Scientist: The target is a Tctex-1 family protein from Parabasalia.

Target sequence: MSAPKFETDAVRSITDQSIQSTLNNQVYDHSAVNKWSSEILEMTLRTLCERFPAYKFVSQCLILQKAGGGLHVSSSCYWDSNSDGMVTVRWENESMHCIVSIYGLAVQ

Starting binder: SKVIVVKMMVTRRELKRVIRKLERRLERMIEEAEDEEAEEEVENLKIVIRMLRRVLREIKDEDKEVTINATEEVPQ

Backbone model:
């Protein structure tokens, strides 16, 4: 049995599309952040689980208001093994940043 | 403030493996952290692991699939 390969570009694209679908044309609203975060992750996880059934995904979503100063931006893809992977997706519009981290773990 | 949301579908057996893998990754991230952003990622992963361990304590059946839906608000 060959180990599954973590498809970094597909995970990034799926995540980005989910963020766009939820946050496009929205202005930061603190009362909506939990709802938006949940919608982004539910949409993302549904697609990832359908497409990559050999993986379990851990995800987190951070939505921050822009305050006129810069947010320090980091993006990394870090491999713990050939099968496991991590993607951080950063998105922004004029009023907010959204950072989603997806950990894919080949759990057998 | 920031909001961390964790969603996954797992059995108890799978959740134990997920937590072990995340703990190993956390160890590496701590050793390699060199700036404030890396330290923030370390703290975020610690929160995720804590949330998952809390859920693990509540699951009894080793092979029944359970949906985890957890949210934490973190002050900045």
């Amino acid at each position: 049995m060959s180990a599954p390969k973590f498809e970094t570009d597909a995970v990034r694209s799926i995540t980005d599309q989910s963020i766009q679908s939820t946050l496009n044309n929205q202005v930061y609203d603190h009362s909506a952040v939990n709802k938006w975060s949940s919608e982004i992750l539910e949409m993302t996880l549904r697609t990832l689980c359908e497409r990559f059934p050999a993986y379990k995904f851990v995800s987190q979503c951070l939505i921050l208001q822009k305050a006129g100063g810069g947010l320090h931006v980091s993006s990394s893809c870090y491999w713990d093994s050939n099968s496991d992977g991590m993607v951080t997706v950063r998105w922004e519009n004029e009023s907010m940043h959204c950072i989603v981290s997806i950990y894919g773990l080949a759990v057998q | 403030s920031k909001v961390i949301v964790v969603k996954m579908m797992v059995t108890r057996r799978e959740l134990k493996r997920v937590i072990r893998k995340l703990e190993r990754r956390l160890e590496r991230m701590i050793e390699e952290a060199e700036d404030e952003e890396a330290e923030e990622e370390v703290e975020n992963l610690k929160i995720v692991i804590r949330m998952l361990r809390r859920v693990l304590r509540e699951i009894k059946d080793e092979d029944k699939e359970v949906t985890i839906n957890a949210t934490e608000e973190v002050p900045q």

Colleague: Every structure and binding outcome here is computed, and none is measured.

Scientist: True or false: Lys7→Pro + Arg28→Gln weakens the starting binder.

Colleague: True, predicted binding is far weaker, with no reliable pose. Lys7, on the binder's first strand, lay against target Ser38, Leu41, Glu42 and Leu45, while Arg28, on its first helix, paired with target Asp80. Proline suits strands poorly and glutamine lacks the charge, so either could be responsible.

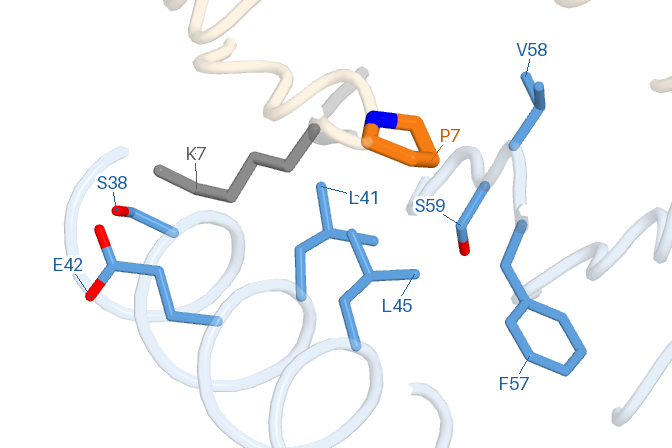
Lys7→Pro near target Ser38, Leu41, Glu42 and Leu45, with the old side chain gray, the new one orange and target residues blue. These views use one predicted model apiece and draw its polar contacts as dashes; a bond that most other predictions lack is treated as absent in the text.

Scientist: Tell me if Arg17→Lys + Thr71→Ala compromises binding.

Colleague: No, predicted binding is about the same. Lys17 keeps the positive charge and rests on target Val107, which arginine only grazed. On the binder's second strand, Ala71 gives up a marginal contact with target Asn34.

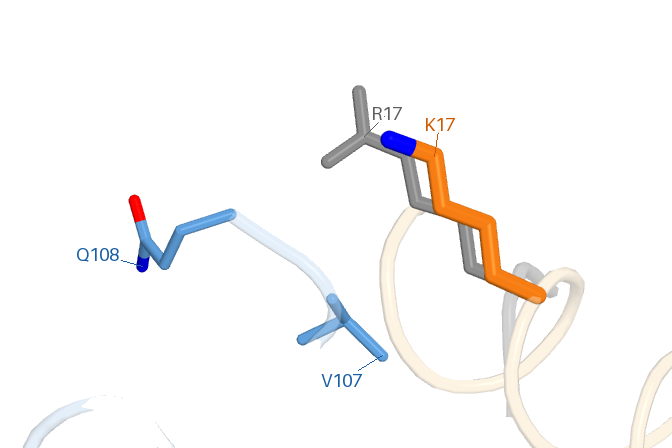
Arg17→Lys beside target Val107 and Gln108.

Scientist: Summarise the consequence of Glu14→Tyr + Glu40→Arg.

Colleague: Greatly reduced binding is predicted, and the pose is uncertain. Binder Glu14 formed a salt bridge with target Lys56, which tyrosine cannot replace. That is a plausible cause, although the charge reversal at Glu40, which had no stable target contact, may also matter.

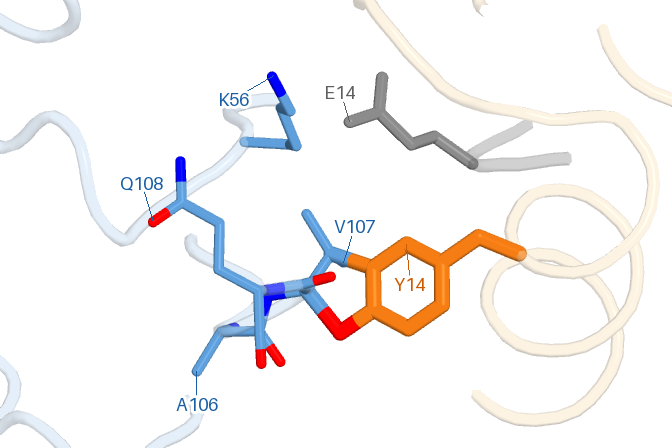
Glu14→Tyr near target Lys56 and Val107.

Scientist: Explain what Glu37→Gln + Gln76→Arg does.

Colleague: It leaves predicted binding essentially unchanged. On the binder's second helix, position 37 loses target His72 and Ser74 and only brushes Arg90, while the terminal Arg76 settles against target Leu62. These contacts may be dispensable, or may offset each other.

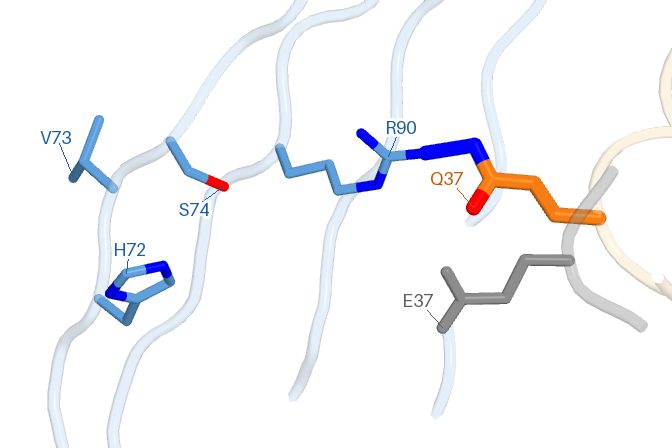
Glu37→Gln near target His72, Ser74 and Arg90.

Scientist: After Met9→Asn + Arg25→Met + Asn44→Arg, does the binder bind more or less avidly?

Colleague: Much more avidly, the models suggest, making this the best design so far. Met25 gives up arginine's hydrogen bond to the backbone of target Tyr78 but nestles against Trp79, Gly85, Met86 and Tyr103, a largely nonpolar patch that should suit it. Asn9 retains a backbone hydrogen bond to target Lys56, Arg44 reaches onto target Gln60, and binder Glu41 gains target Met86 and Thr88. No mutation can be credited alone.

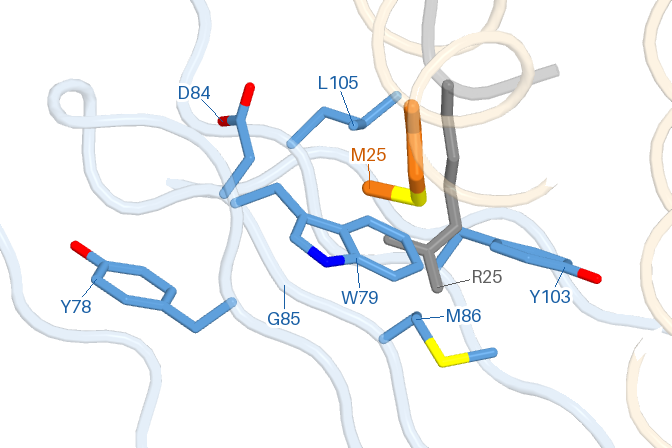
Arg25→Met among target Tyr78, Trp79, Gly85, Met86 and Tyr103.

Scientist: True or false: adding Glu32→Gln + Glu41→Arg weakens that design.

Colleague: True, it is predicted to be weaker. Binder Glu41 hydrogen-bonded to target Thr88, Ser101 and Tyr103, whereas arginine merely skims that area, and binder Met25 loses target Met86. Those hydroxyls probably favor a carboxylate. Position 32 makes little contact either way.

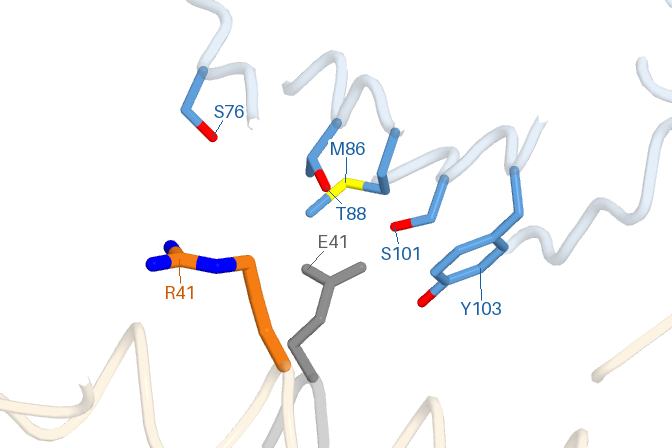
Glu41→Arg near target Met86, Thr88, Ser101 and Tyr103.

Scientist: Tell me if Ser1→Ile + Lys7→Tyr + Lys21→Met compromises binding.

Colleague: Yes, severely, by prediction. Ile1 gains a hold on target Leu62 and Leu64, and position 7 is loosely engaged before and after. Met21 keeps target Leu105 but loses Val107 and lysine's salt bridge to Asp84, which is the likeliest cost.

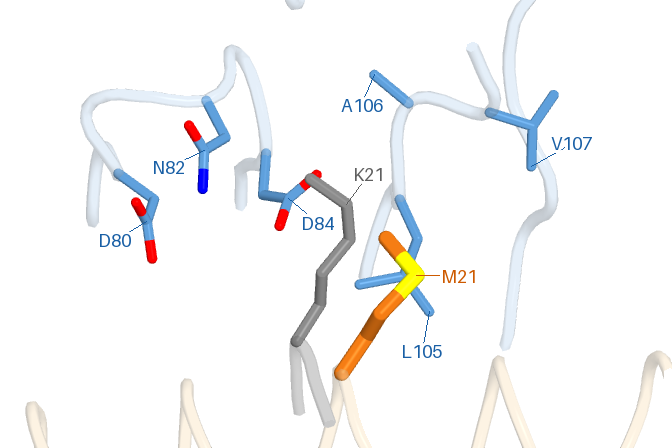
Lys21→Met near target Asp84, Leu105 and Val107.

Scientist: Summarise the consequence of Leu22→Ile + Asn69→His.

Colleague: Reduced binding is expected. Binder Leu22 touched target Tyr103 and Leu105, but isoleucine, branching closer to the backbone, reaches only Leu105. Shape may therefore matter here, though His69 also loses a faint contact with target Glu42.

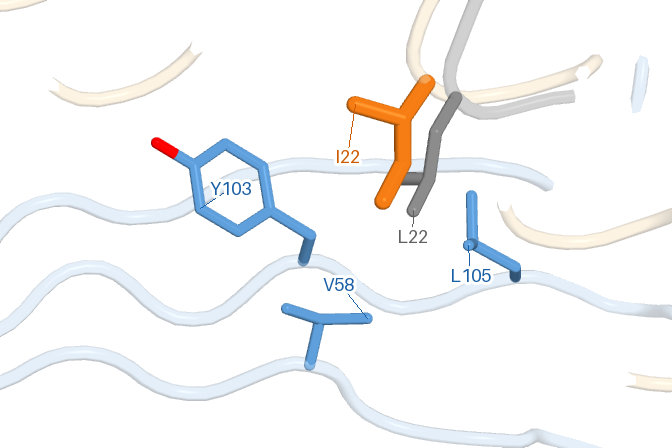
Leu22→Ile beside target Val58, Tyr103 and Leu105.

Scientist: Explain what Glu37→Asn + Val48→Thr does.

Colleague: Computed binding barely shifts. Asn37 still touches target Arg90, without the salt bridge. Thr48, similar in shape to valine, replaces packing against target Gln60 with a hydrogen bond, apparently a tolerable exchange beside a polar partner.

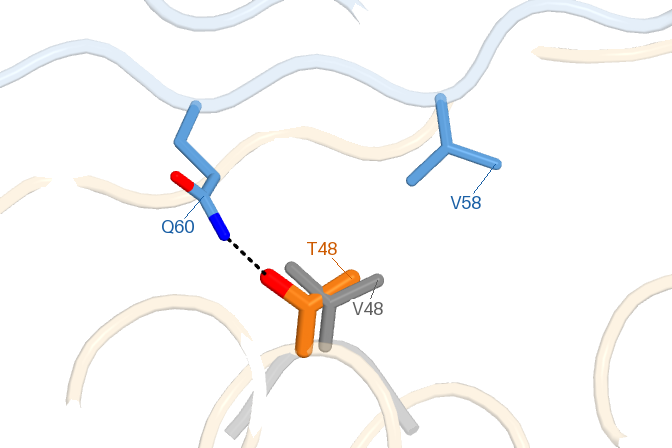
Val48→Thr beside target Val58 and Gln60.

Scientist: After Val5→Tyr + Val6→Phe + Lys21→Trp, is binding more or less avid?

Colleague: Far less avid, in the models. Tyr5 loses valine's contact with target Leu41 and its backbone pairing with Ser59, while Phe6 makes only glancing contacts. Trp21 hydrogen-bonds to target Asp80 and Asp84 but cannot form a salt bridge. Its broad contact apparently fails to offset that loss and the loosened strand.

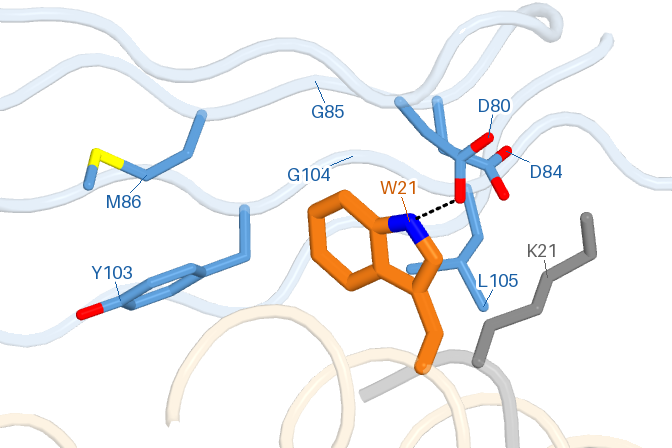
Lys21→Trp among target Asp80, Asp84, Gly85, Tyr103 and Leu105.

Scientist: True or false: Arg17→Glu + Arg28→Phe + Leu45→Trp weakens binding.

Colleague: True, the predicted drop is large. Glu17 loses arginine's hydrogen bond to the backbone of target Gln108, and position 28 moves from target Trp79 to Tyr78. Trp45 touches target Val58 and Met86 as well as leucine's partner, Tyr103, yet binder Met25 and Glu41 lose contacts. Its bulk may crowd them.

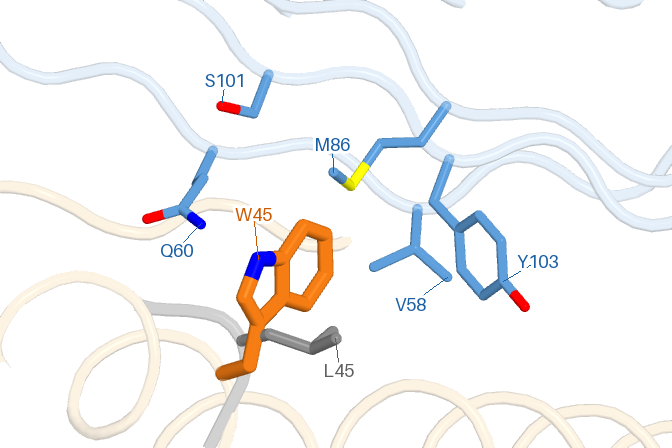
Leu45→Trp near target Val58, Met86 and Tyr103.

Scientist: Tell me if Ile59→Ser + Thr71→Glu compromises binding.

Colleague: It doesn't; predicted binding strengthens, and this becomes the best design so far. Neither Ser59, in a binder loop, nor Glu71 touches the target steadily, and their predecessors hardly did, so direct contacts don't explain it. The binder's first strand does shift, with Val5 pairing with the backbone of target Cys61.

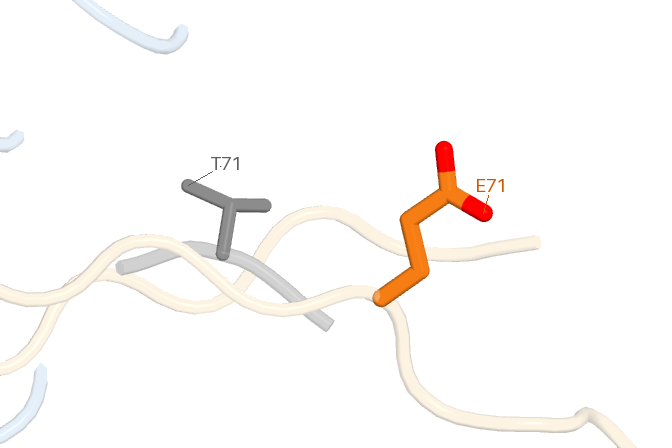
Thr71→Glu, with the old binder laid onto the new pose and no target residue close enough to draw.

Scientist: Summarise the consequence of Lys7→Glu + Leu22→Ala in that design.

Colleague: Sharply reduced binding is predicted. Binder Lys7 had a salt bridge to target Glu42 and backbone pairing with Ser59. Glutamate loses both, perhaps repelled by Glu42. Meanwhile, Ala22 seems too short to fill leucine's place against target Tyr103 and Leu105.

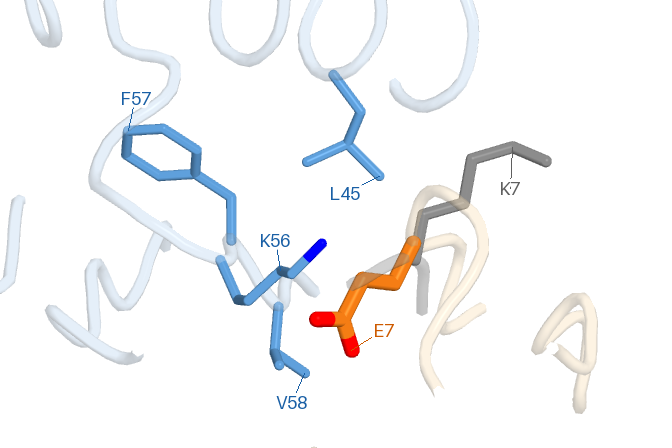
Lys7→Glu near target Leu45, Lys56, Phe57 and Val58, with the old binder laid onto the new pose.

Scientist: Explain what Met8→Leu + Leu52→Lys does.

Colleague: It greatly impairs predicted binding. Both positions still touch target Val58, but binder Val5 loses its pairing with target Cys61. Lys52 brings a charge against a nonpolar side chain, which is probably costly, though Leu8 could contribute.

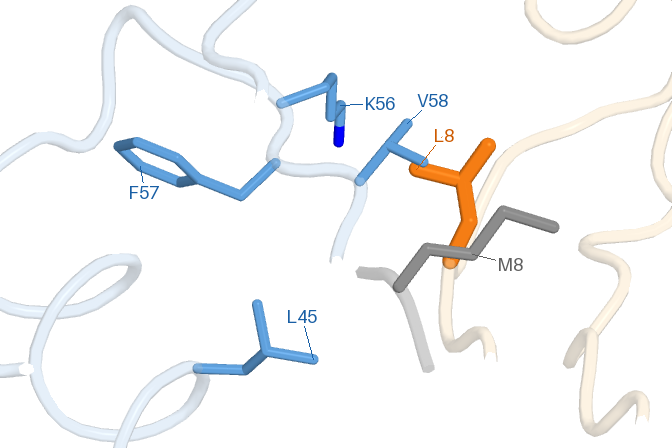
Met8→Leu near target Leu45 and Val58.

Scientist: After Lys7→Met + Asn9→Arg, is binding more or less avid?

Colleague: Apparently neither; predicted binding holds. Met7 keeps the backbone pairing with target Ser59 and adds Leu45, suggesting that the salt bridge to Glu42 is replaceable. Arg9 loses asparagine's bonds to target Phe57 and sits near the like-charged Arg46, possibly cancelling a gain.

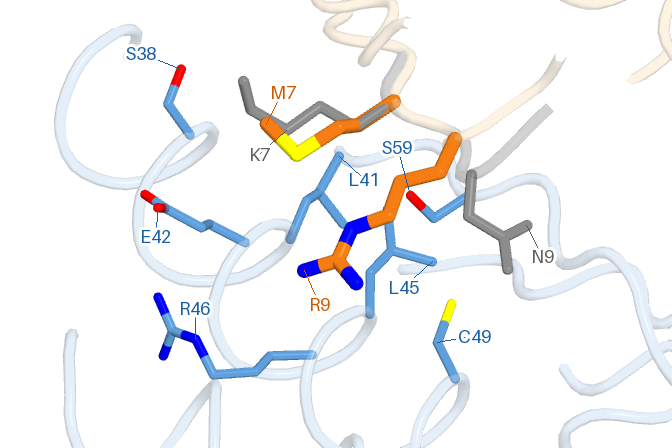
Lys7→Met + Asn9→Arg near target Leu41, Glu42, Leu45, Arg46 and Ser59.

Scientist: True or false: Ile4→Thr + Lys7→Leu weakens binding.

Colleague: False, predicted binding is stronger, so both mutations stay. The strand slides by one residue. Thr4 leaves target Gln60 for Ser37 and Leu41 and pairs with Cys61, while binder Val6 takes over the pairing with target Ser59. Leu7 leaves lysine's contacts for target Val58, a fitting nonpolar partner. Their separate contributions are unknown.

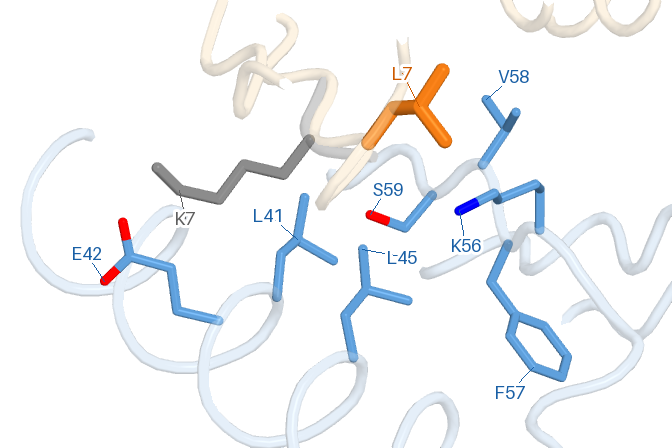
Lys7→Leu near target Leu41, Glu42, Val58 and Ser59.

Scientist: Which design is best overall?

Colleague: That last mutant, with a confidently modelled interface and far better predicted binding than the start. It carries Ile4→Thr + Lys7→Leu + Met9→Asn + Arg25→Met + Asn44→Arg + Ile59→Ser + Thr71→Glu.

Final binder: SKVTVVLMNVTRRELKRVIRKLERMLERMIEEAEDEEAEEEVERLKIVIRMLRRVLRESKDEDKEVTINAEEEVPQ

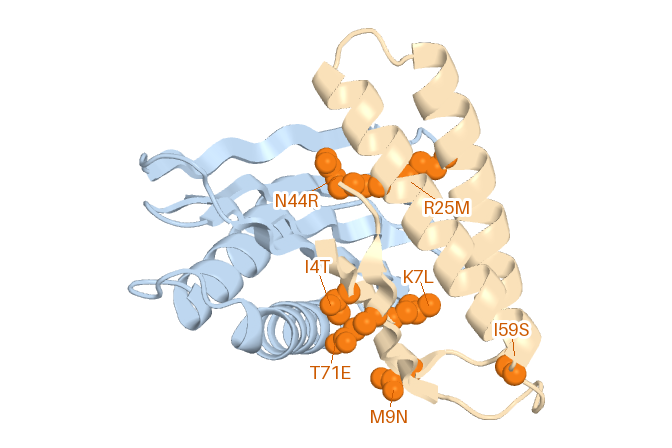
The final complex, with the target pale blue, the binder pale orange and side chains that differ from the start as orange spheres.

Scientist: What does this target want from a binder?

Colleague: The predictions favor a strand pairing with target Ser59 and Cys61, here through binder Val6 and Thr4. They also favor medium-sized nonpolar side chains, with binder Leu7, Leu22, Met25, Leu45 and Leu52 covering target Val58, Met86, Tyr103 and Leu105. Around these, binder Glu14 complements target Lys56, Lys21 complements Asp84, and Glu41 hydrogen-bonds to Thr88.

Mutants that remove those polar partners, shrink or reshape binder Leu22, put charge at 52, or bring proline or aromatics into the first strand or tryptophan to 45 all fare worse in the models. Because the mutations came in groups, each individual preference remains an inference.